Designing an antibody Fv against a Vibrio DUF3990 protein

The site on this DUF3990 domain-containing protein from Vibrio mixes many acidic side chains with exposed aromatic rings on a largely helical surface. Carboxylates are costly to take out of water, so a binder faces the problem of covering the nonpolar patches without stranding the charges between them. All structures and binding effects here are computed rather than measured, and they may be mistaken.

Target sequence: MSKIFYHGSDDYLPPGTKLRNCVDYEGKWGAAGFYRGLEYHRPNKFTAHKDSVFLVKELEDLEYAGGGEEYTFLVVPKGDVTKHDMYWSTKVTELMDSGFCVESDVVKEAALKYWSGEASEAPAWEYMCKEAIVLRVFDWDVDSSLIKDARTVLEQKKILRREQTLCPS

Starting Fv: VH: QVQLLQSGAELVRPGSSVKISCKASGYDSNYRSVHWVKQRPGQGLEWIGQIAPKRGFKHYNGNFRDKATLTADKSSSTAYMHLSSLTSEDSAVYFCARGLGHRRDFKYWGQGTLVTVSA VL: DIQMTQSPASLSVSVGETVTITCRASENINNKLIWYQQKQGKSPQLLVYAASKLADGVPSRFSGSGSGTQYSLKINSLQSEDFGSYYCQHSGIFRATFGAGTKLEIK

In silico complex, binder last:
């Protein structure tokens, strides 16, 4: 099972960087519907978005995940991760953009499905952890071709992937 | 290298509909939303909406929610915009656009599709 | 929805002059501000993203600045190929908004 994830950042992060949330999420996203709706209804046991690193397993999901936009990195989470279907965060945004207030039952229902990790019919998983280790930058030209080729070879030859290089989880 | 190729110009009558295509090529063609932008002659740019091709997530400018329907066929890397109940106000050039990686600036633009609604 | 107020609507200037175009957002957009250039009959072209970062191939005479709700595009030593229309844009996760545009014409 792969422990490698993708992470978006507005800053270049050298290999070995201990990634924690260093972005002022409240200042950056405090007015955004998804942030307000999700955080207002966050159960106490979950880490707040402002304290989280956001990861995805699928490249196409980066566009919707938390984090930055300029760079893509391969990372390994440190400790446990929680997973959340961004169908529900997208739903919260749509509801609030349509004029529903954060306290409304429809916003609350969607937000709690996000936090509980409930899957929609076609889930788009976002993963949250407190810390991750940066392995390297993802080069969209080179690495997407290599990943496609490697997955083909692995499927044909059943090659196990080993990627832990920094610390056991 | 992302390239966006749009379908050709359309001349249509009021009350009809049209479907515009935007075919993406390149290694990341399914990895981000396709955006649609309207530009009436001599006017500015107006965002219509976006569609994420793989997950099917769609978001619309409220002004276009009853006018435009966005779909995508990820197997052909093609996004579509259907415009319904056409009037002269819909005569415009329509662009598709997308970013590099997961950036939200529109680095890549289609060539535009002219739609002319004429009685 | 975020509104983008762009000014001026048009400018008539000479080659070699310096121009500044401004864009005001209705709320803090945290440097998620983009500038495009459009020549007549062509698709828009990306100039600046993240308020101040030049896109690849854009001449250094272009610069973007600003923060919060106030942003500017500056063109130093205007060249003949710089005439056309300019648009600011905010692009969020689920919504994009363009300014009304600035037409830059030869005096």
């Amino acid at each position: 099972m792969s422990k490698i994830f993708y992470h978006g950042s507005d800053d270049y992060l050298p290999p070995g960087t201990k990634l924690r949330n260093c972005v002022d999420y409240e200042g950056k996203w405090g007015a955004a519907g998804f942030y307000r709706g999700l955080e207002y209804h966050r159960p106490n046991k979950f880490t707040a978005h402002k304290d989280s690193v956001f990861l995805v397993k699928e490249l196409e999901d980066l566009e919707y995940a938390g984090g930055g936009e300029e760079y893509t990195f391969l990372v390994v989470p440190k400790g446990d991760v929680t997973k959340h279907d961004m169908y529900w965060s997208t739903k919260v945004t749509e509801l609030m953009d349509s004029g529903f207030c954060v306290e409304s039952d429809v916003v609350k229902e969607a937000a709690l499905k996000y936090w509980s990790g409930e899957a929609s019919e076609a889930p788009a998983w976002e993963y949250m952890c407190k810390e991750a280790i940066v392995l390297r930058v993802f080069d969209w030209d080179v690495d997407s071709s290599l990943i496609k080729d490697a997955r083909t070879v692995l499927e044909q030859k059943k090659i196990l992937r080993r990627e832990q290089t920094l610390c056991p989880s | 290298q992302v390239q966006l190729l749009q379908s050709g110009a359309e001349l249509v009558r009021p009350g009809s509909s049209v479907k515009i295509s935007c075919k993406a090529s390149g290694y990341d063609s399914n990895y981000r939303s396709v955006h649609w932008v309207k530009q009436r002659p001599g006017q500015g740019l107006e965002w219509i909406g976006q569609i994420a091709p793989k997950r099917g997530f769609k978001h619309y400018n409220g002004n276009f929610r009853d006018k435009a329907t966005l779909t995508a066929d990820k197997s052909s890397s093609t996004a579509y915009m259907h415009l319904s109940s056409l009037t002269s106000e819909d005569s415009a050039v329509y662009f598709c656009a997308r970013g590099l990686g997961h950036r939200r600036d529109f680095k890549y633009w289609g060539q535009g599709t002219l739609v002319t609604v004429s009685a | 929805d975020i509104q983008m107020t762009q000014s001026p609507a048009s400018l008539s200037v000479s080659v070699g002059e310096t121009v500044t175009i401004t864009c005001r957002a209705s709320e803090n957009i945290n440097n998620k501000l983009i500038w495009y250039q459009q020549k007549q009959g062509k698709s828009p072209q990306l100039l600046v993203y993240a308020a101040s970062k030049l896109a690849d191939g854009v001449p250094s005479r272009f610069s973007g600045s600003g923060s919060g709700t106030q942003y500017s595009l500056k063109i130093n030593s205007l060249q003949s190929e710089d005439f056309g229309s300019y648009y600011c844009q905010h692009s969020g996760i689920f919504r994009a908004t363009f300014g009304a545009g600035t037409k830059l014409e030869i005096k």

Numbering runs sequentially along each chain, without an antibody numbering scheme. Binder residues carry VH or VL, and residues without a chain label belong to the target. Each mutant is made from and compared with the parent, the best design so far.

The first mutant is VL F94->Y, in CDR-L3, where the phenylalanine rests against target Y64. Predicted affinity increases, and the mutant becomes the parent. The tyrosine keeps Y64 and also reaches F34, T90 and T93, while VL Y49 settles against E70. The gain probably comes from broader packing, since no hydrogen bond appears for the new hydroxyl.

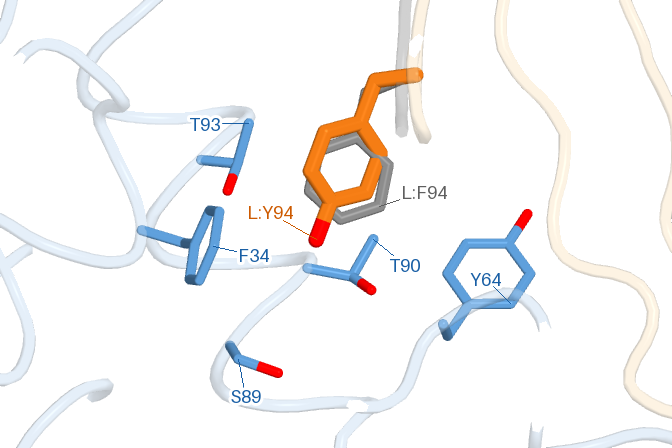
VL F94->Y, with the old side chain in gray, the new one in orange, and target F34, Y64, S89, T90 and T93 in blue. Dashes in these pictures mark polar contacts in a single prediction; the description keeps to bonds found in a majority of the models.

VH R104->E changes a CDR-H3 arginine that forms a salt bridge with target E69 and a hydrogen bond to the E63 backbone. Computed binding goes down, and the edit is dropped. The glutamate still lies against E69 but loses both interactions, and repulsion between the neighboring carboxylates likely adds to the cost.

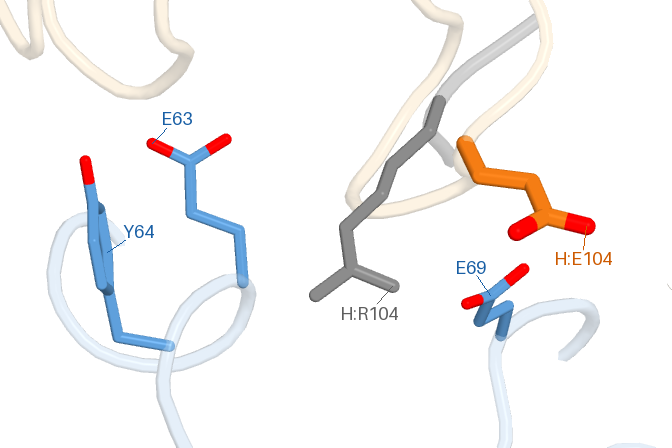
VH R104->E beside target E63, Y64 and E69.

In CDR-L3, VL I93->T replaces an isoleucine that touches target W29 and Y64. The mutant scores below the parent. Threonine only grazes these rings and E63, the hydrogen bond from VH H59 to Y64 disappears, and VH D105 ends up near the like-charged E69. A smaller, more polar side chain seems to fill this aromatic patch less well.

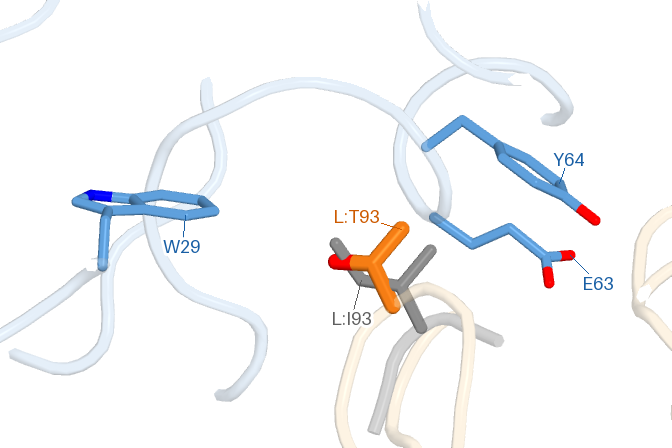
VL I93->T with target W29, E63 and Y64.

VH R32->Q edits a CDR-H1 arginine that leans on target W140. Computed binding goes up, and the edit is carried forward. Glutamine makes only glancing contact with E63 and W140, but VH L100 now meets W140. The benefit may be indirect, with a leucine taking over the tryptophan surface from a charged residue that had no salt bridge to the target.

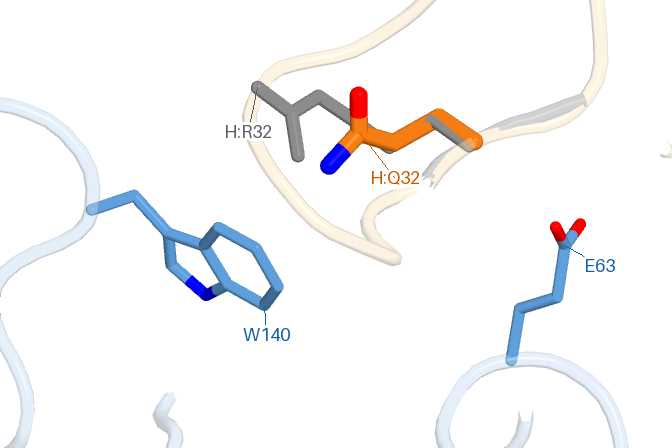
VH R32->Q near target E63 and W140.

The next mutant is VH H102->N / VL N30->Y. The CDR-H3 histidine contacts target L62, E63 and E69 and hydrogen-bonds to T72, while the CDR-L1 asparagine bonds to the G27 backbone. Predicted affinity increases, and both edits enter the parent. VH N102 keeps L62 and hydrogen-bonds to the backbones of E63 and G68. VL Y30 lies along G27 and K28 and bonds to the backbone of each, although VH L100 leaves W140. The added backbone bonds are a plausible reason, but neither edit can be credited alone.

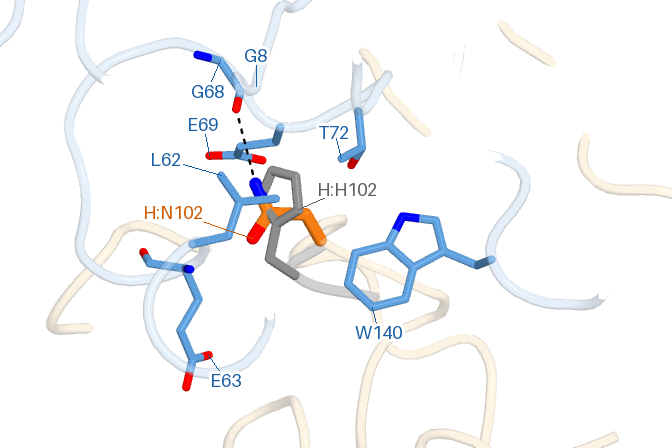
VH H102->N among target L62, E63, G68, E69 and T72.

VH R104->P puts proline in place of the arginine that pairs with target E69 and bonds to the E63 backbone. Predicted affinity decreases, so the arginine stays. Proline still touches E69 but supplies neither charge nor a hydrogen-bond donor, and VH N102 also loses its bond to E63. The rigid ring may disturb the loop as well.

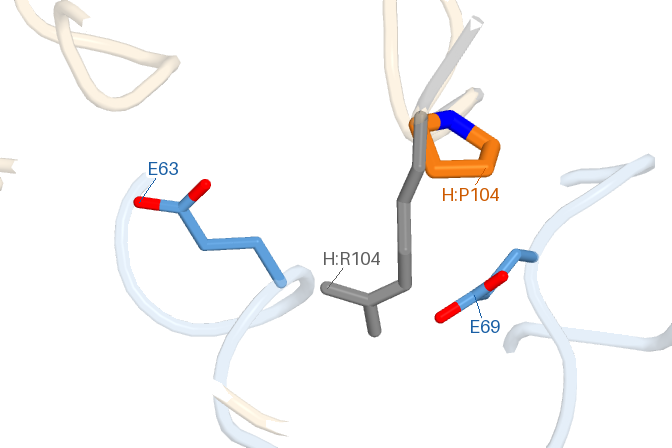
VH R104->P with target E63 and E69.

VH Y27->M / VH A52->H alters a CDR-H1 tyrosine that skims target S144, S145 and K148, and a CDR-H2 alanine that sits against Y64. The mutant scores about level with the parent and is not kept. Methionine finds no lasting contact. Histidine retains Y64, touches E60 and bonds to its backbone, but VH R55 loses its bond to the P123 backbone and VH D28 comes near the acidic E60. These gains and losses may cancel.

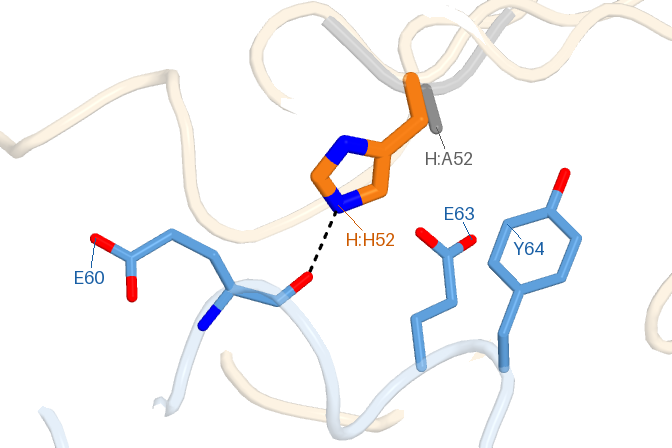
VH A52->H, from the paired edit, with target E60, E63 and Y64.

VH A52->H on its own replaces the same alanine beside target Y64. Computed binding is essentially unchanged, and the parent stands. Again the histidine gains the E60 backbone while VH R55 lets go of P123, which suggests an even trade. The similar outcomes also imply that VH Y27->M matters little.

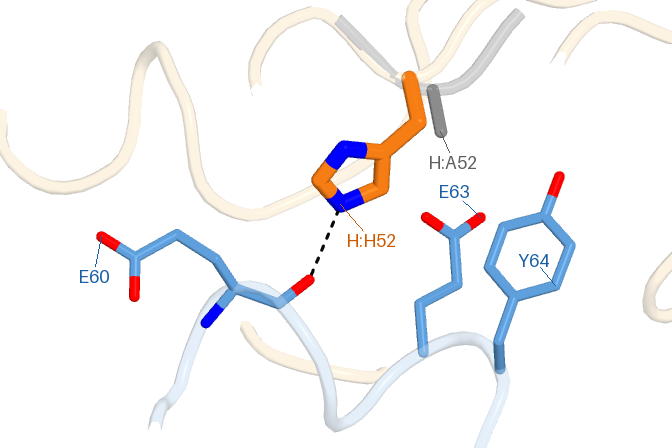
VH A52->H alone, with target E60, E63 and Y64.

VL Y49->F removes the hydroxyl from a framework tyrosine lying against target E70. Predicted affinity holds about steady, and the tyrosine is retained. Phenylalanine makes the same contact, so the hydroxyl appears dispensable.

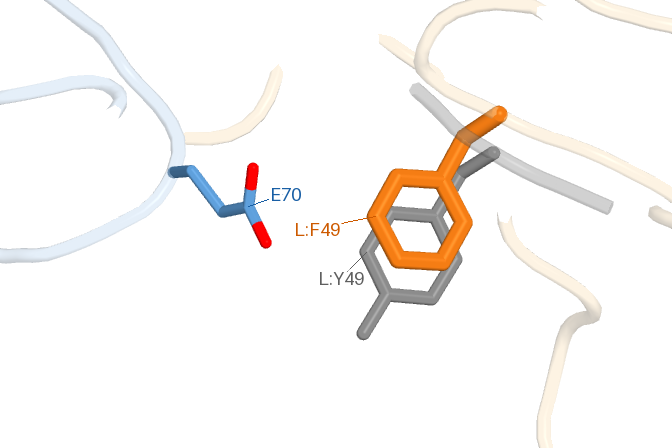
VL Y49->F next to target E70.

VH Q50->I / VH R103->G changes a CDR-H2 glutamine that brushes target Y64 and a CDR-H3 arginine that rests on E70. Computed binding goes down sharply, and both edits are discarded. The complex cannot be modelled with confidence, so no contacts explain the drop. Glycine might loosen CDR-H3, or isoleucine might upset the binder's own packing, but their effects cannot be separated.

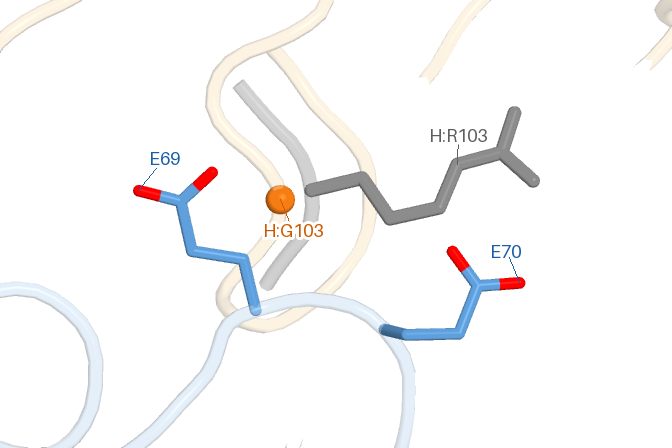
VH R103->G with target E69 and E70.

In CDR-H1, VH Y31->L replaces a tyrosine covering target L59, E60 and W140. The mutant scores about the same as the parent, which stays in place. Leucine covers the same residues, suggesting that nonpolar bulk is enough here, with or without a ring.

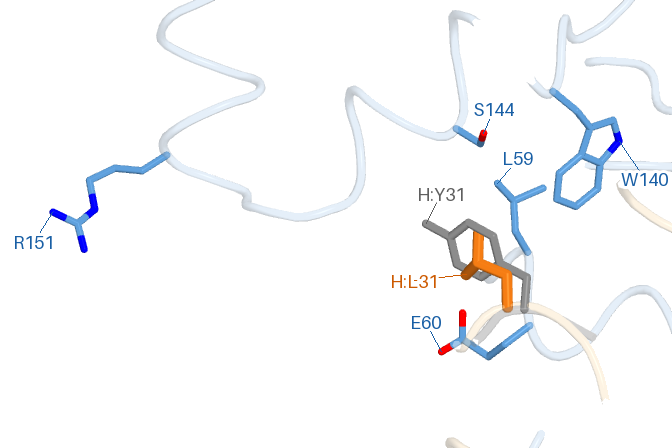
VH Y31->L with target L59, E60, W140, S144 and R151.

VH R55->Y edits a CDR-H2 arginine that forms a salt bridge with target D61, bonds to the P123 backbone and touches A124. Predicted affinity decreases, and the edit is set aside. Tyrosine keeps A124 and hydrogen-bonds to D61, and VH K54 picks up a salt bridge to D61. However, the P123 bond is gone, VH Y31 leaves L59 and W140, and VH R103 leaves E70. By holding an acid and a backbone carbonyl together, arginine may help seat the wider interface.

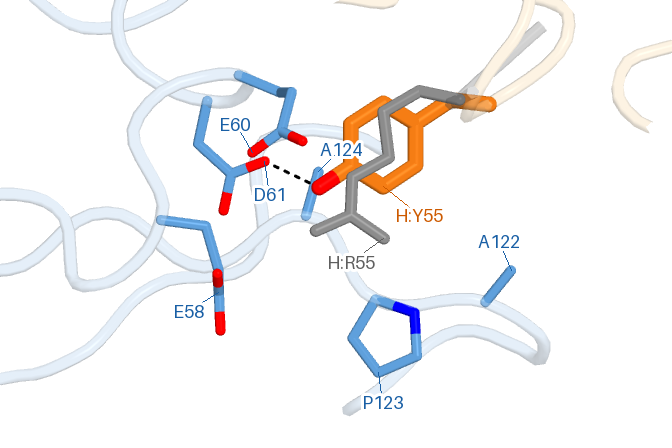
VH R55->Y among target E58, E60, D61, P123 and A124.

VL A50->W enlarges a CDR-L2 alanine that only just reaches target E70. This mutant scores below the parent. Tryptophan contacts D10 and E69, and VL I93 gains W29 and F34, so the added contacts do not explain the decline. One possibility is that the large ring shields the acids from water without balancing their charge.

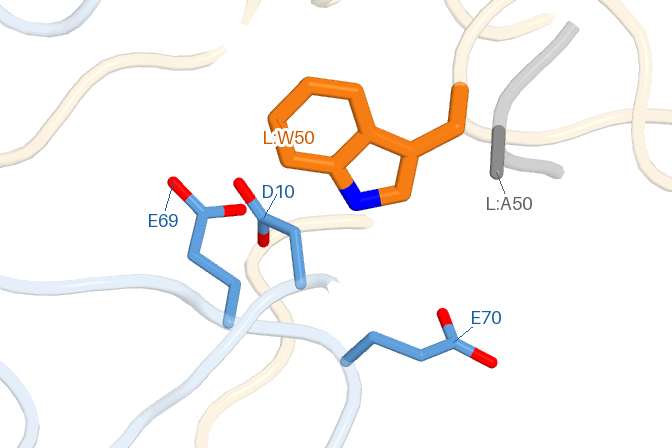
VL A50->W beside target D10, E69 and E70.

VH G101->D / VH R104->L changes two CDR-H3 residues, a glycine at the edge of target W140 and the arginine that engages E69 and the E63 backbone. Predicted affinity decreases steeply, and neither edit is kept. Aspartate remains marginal to W140. Leucine touches E69 and bonds to it through its own backbone, but the salt bridge is lost, along with the bonds from VH positions 102 and 104 to E63 and the contact of VH R103 with E70. Removing a positive charge while adding a negative one probably suits this acidic surface poorly, though each edit's share is unknown.

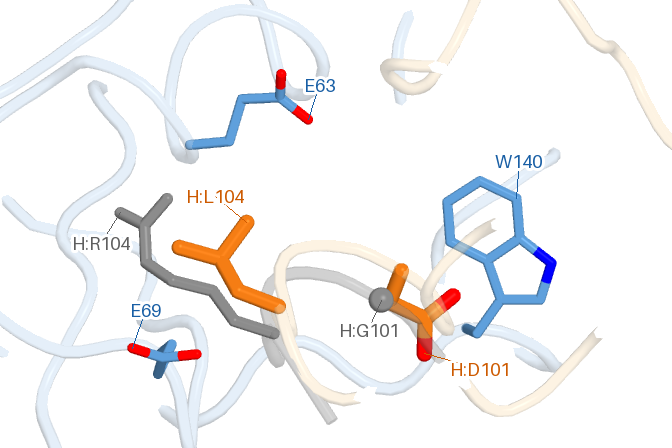
VH G101->D / VH R104->L with target E63, E69 and W140.

VH F57->L replaces a CDR-H2 phenylalanine spanning target Y64, Y87 and A124. Computed binding goes down, and the phenylalanine stays. Leucine keeps both tyrosines but misses A124, while VH H59 gains T90. The longer, flat ring likely fits this surface more fully.

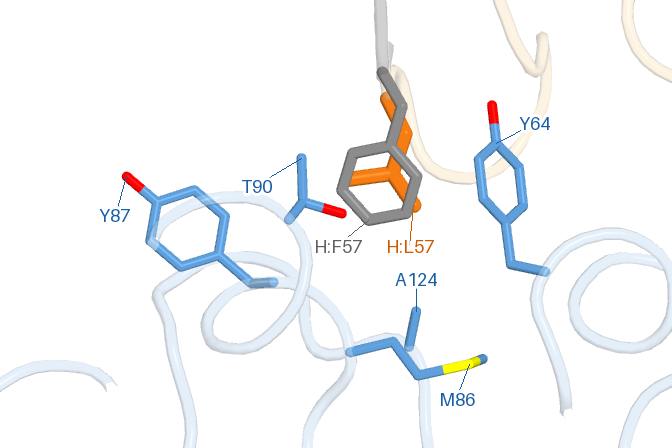
VH F57->L with target Y64, M86, Y87, T90 and A124.

The best design overall carries VH R32->Q / VH H102->N / VL N30->Y / VL F94->Y. It scores far above the starting Fv, and its interface is modelled with confidence.

Final Fv: VH: QVQLLQSGAELVRPGSSVKISCKASGYDSNYQSVHWVKQRPGQGLEWIGQIAPKRGFKHYNGNFRDKATLTADKSSSTAYMHLSSLTSEDSAVYFCARGLGNRRDFKYWGQGTLVTVSA VL: DIQMTQSPASLSVSVGETVTITCRASENIYNKLIWYQQKQGKSPQLLVYAASKLADGVPSRFSGSGSGTQYSLKINSLQSEDFGSYYCQHSGIYRATFGAGTKLEIK

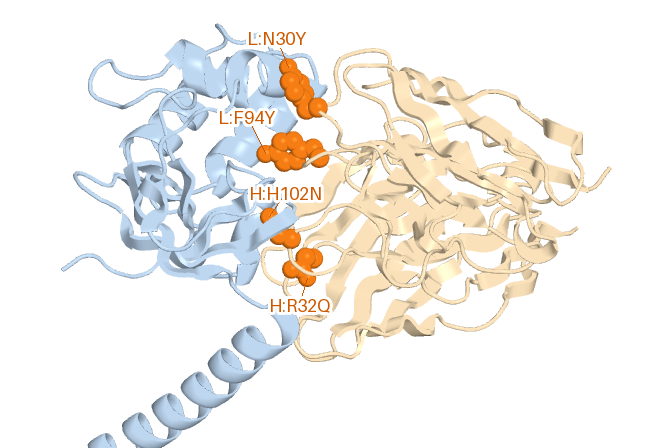
The whole final complex, with the target in pale blue, the binder in pale orange and the side chains that differ from the start as orange spheres.

The predictions favor a binder that meets this target's acids with well-placed positive charges and also hydrogen-bonds to its exposed backbone. VH R104, facing E69 and E63, and VH R55, facing D61 and P123, do both, and every mutant that replaces either scores below its parent. Charge alone seems insufficient, since glutamine is preferred to arginine at VH 32 near W140. VH N102 and VL Y30, favored as a pair, add backbone bonds. VH S33 bonds to E63, and VL K32, VL K53 and VL R95 pair with D10, E70 and D97, though these positions are untested.

Around target Y64, the predictions favor sizeable aromatic or nonpolar side chains: phenylalanine at VH 57, isoleucine at VL 93 and tyrosine at VL 94. They tolerate leucine at VH 31, histidine at VH 52 and phenylalanine at VL 49. They argue against making CDR-H3 more acidic, shrinking VH F57 or VL I93, placing tryptophan against the acids at VL 50, and combining isoleucine at VH 50 with glycine at VH 103.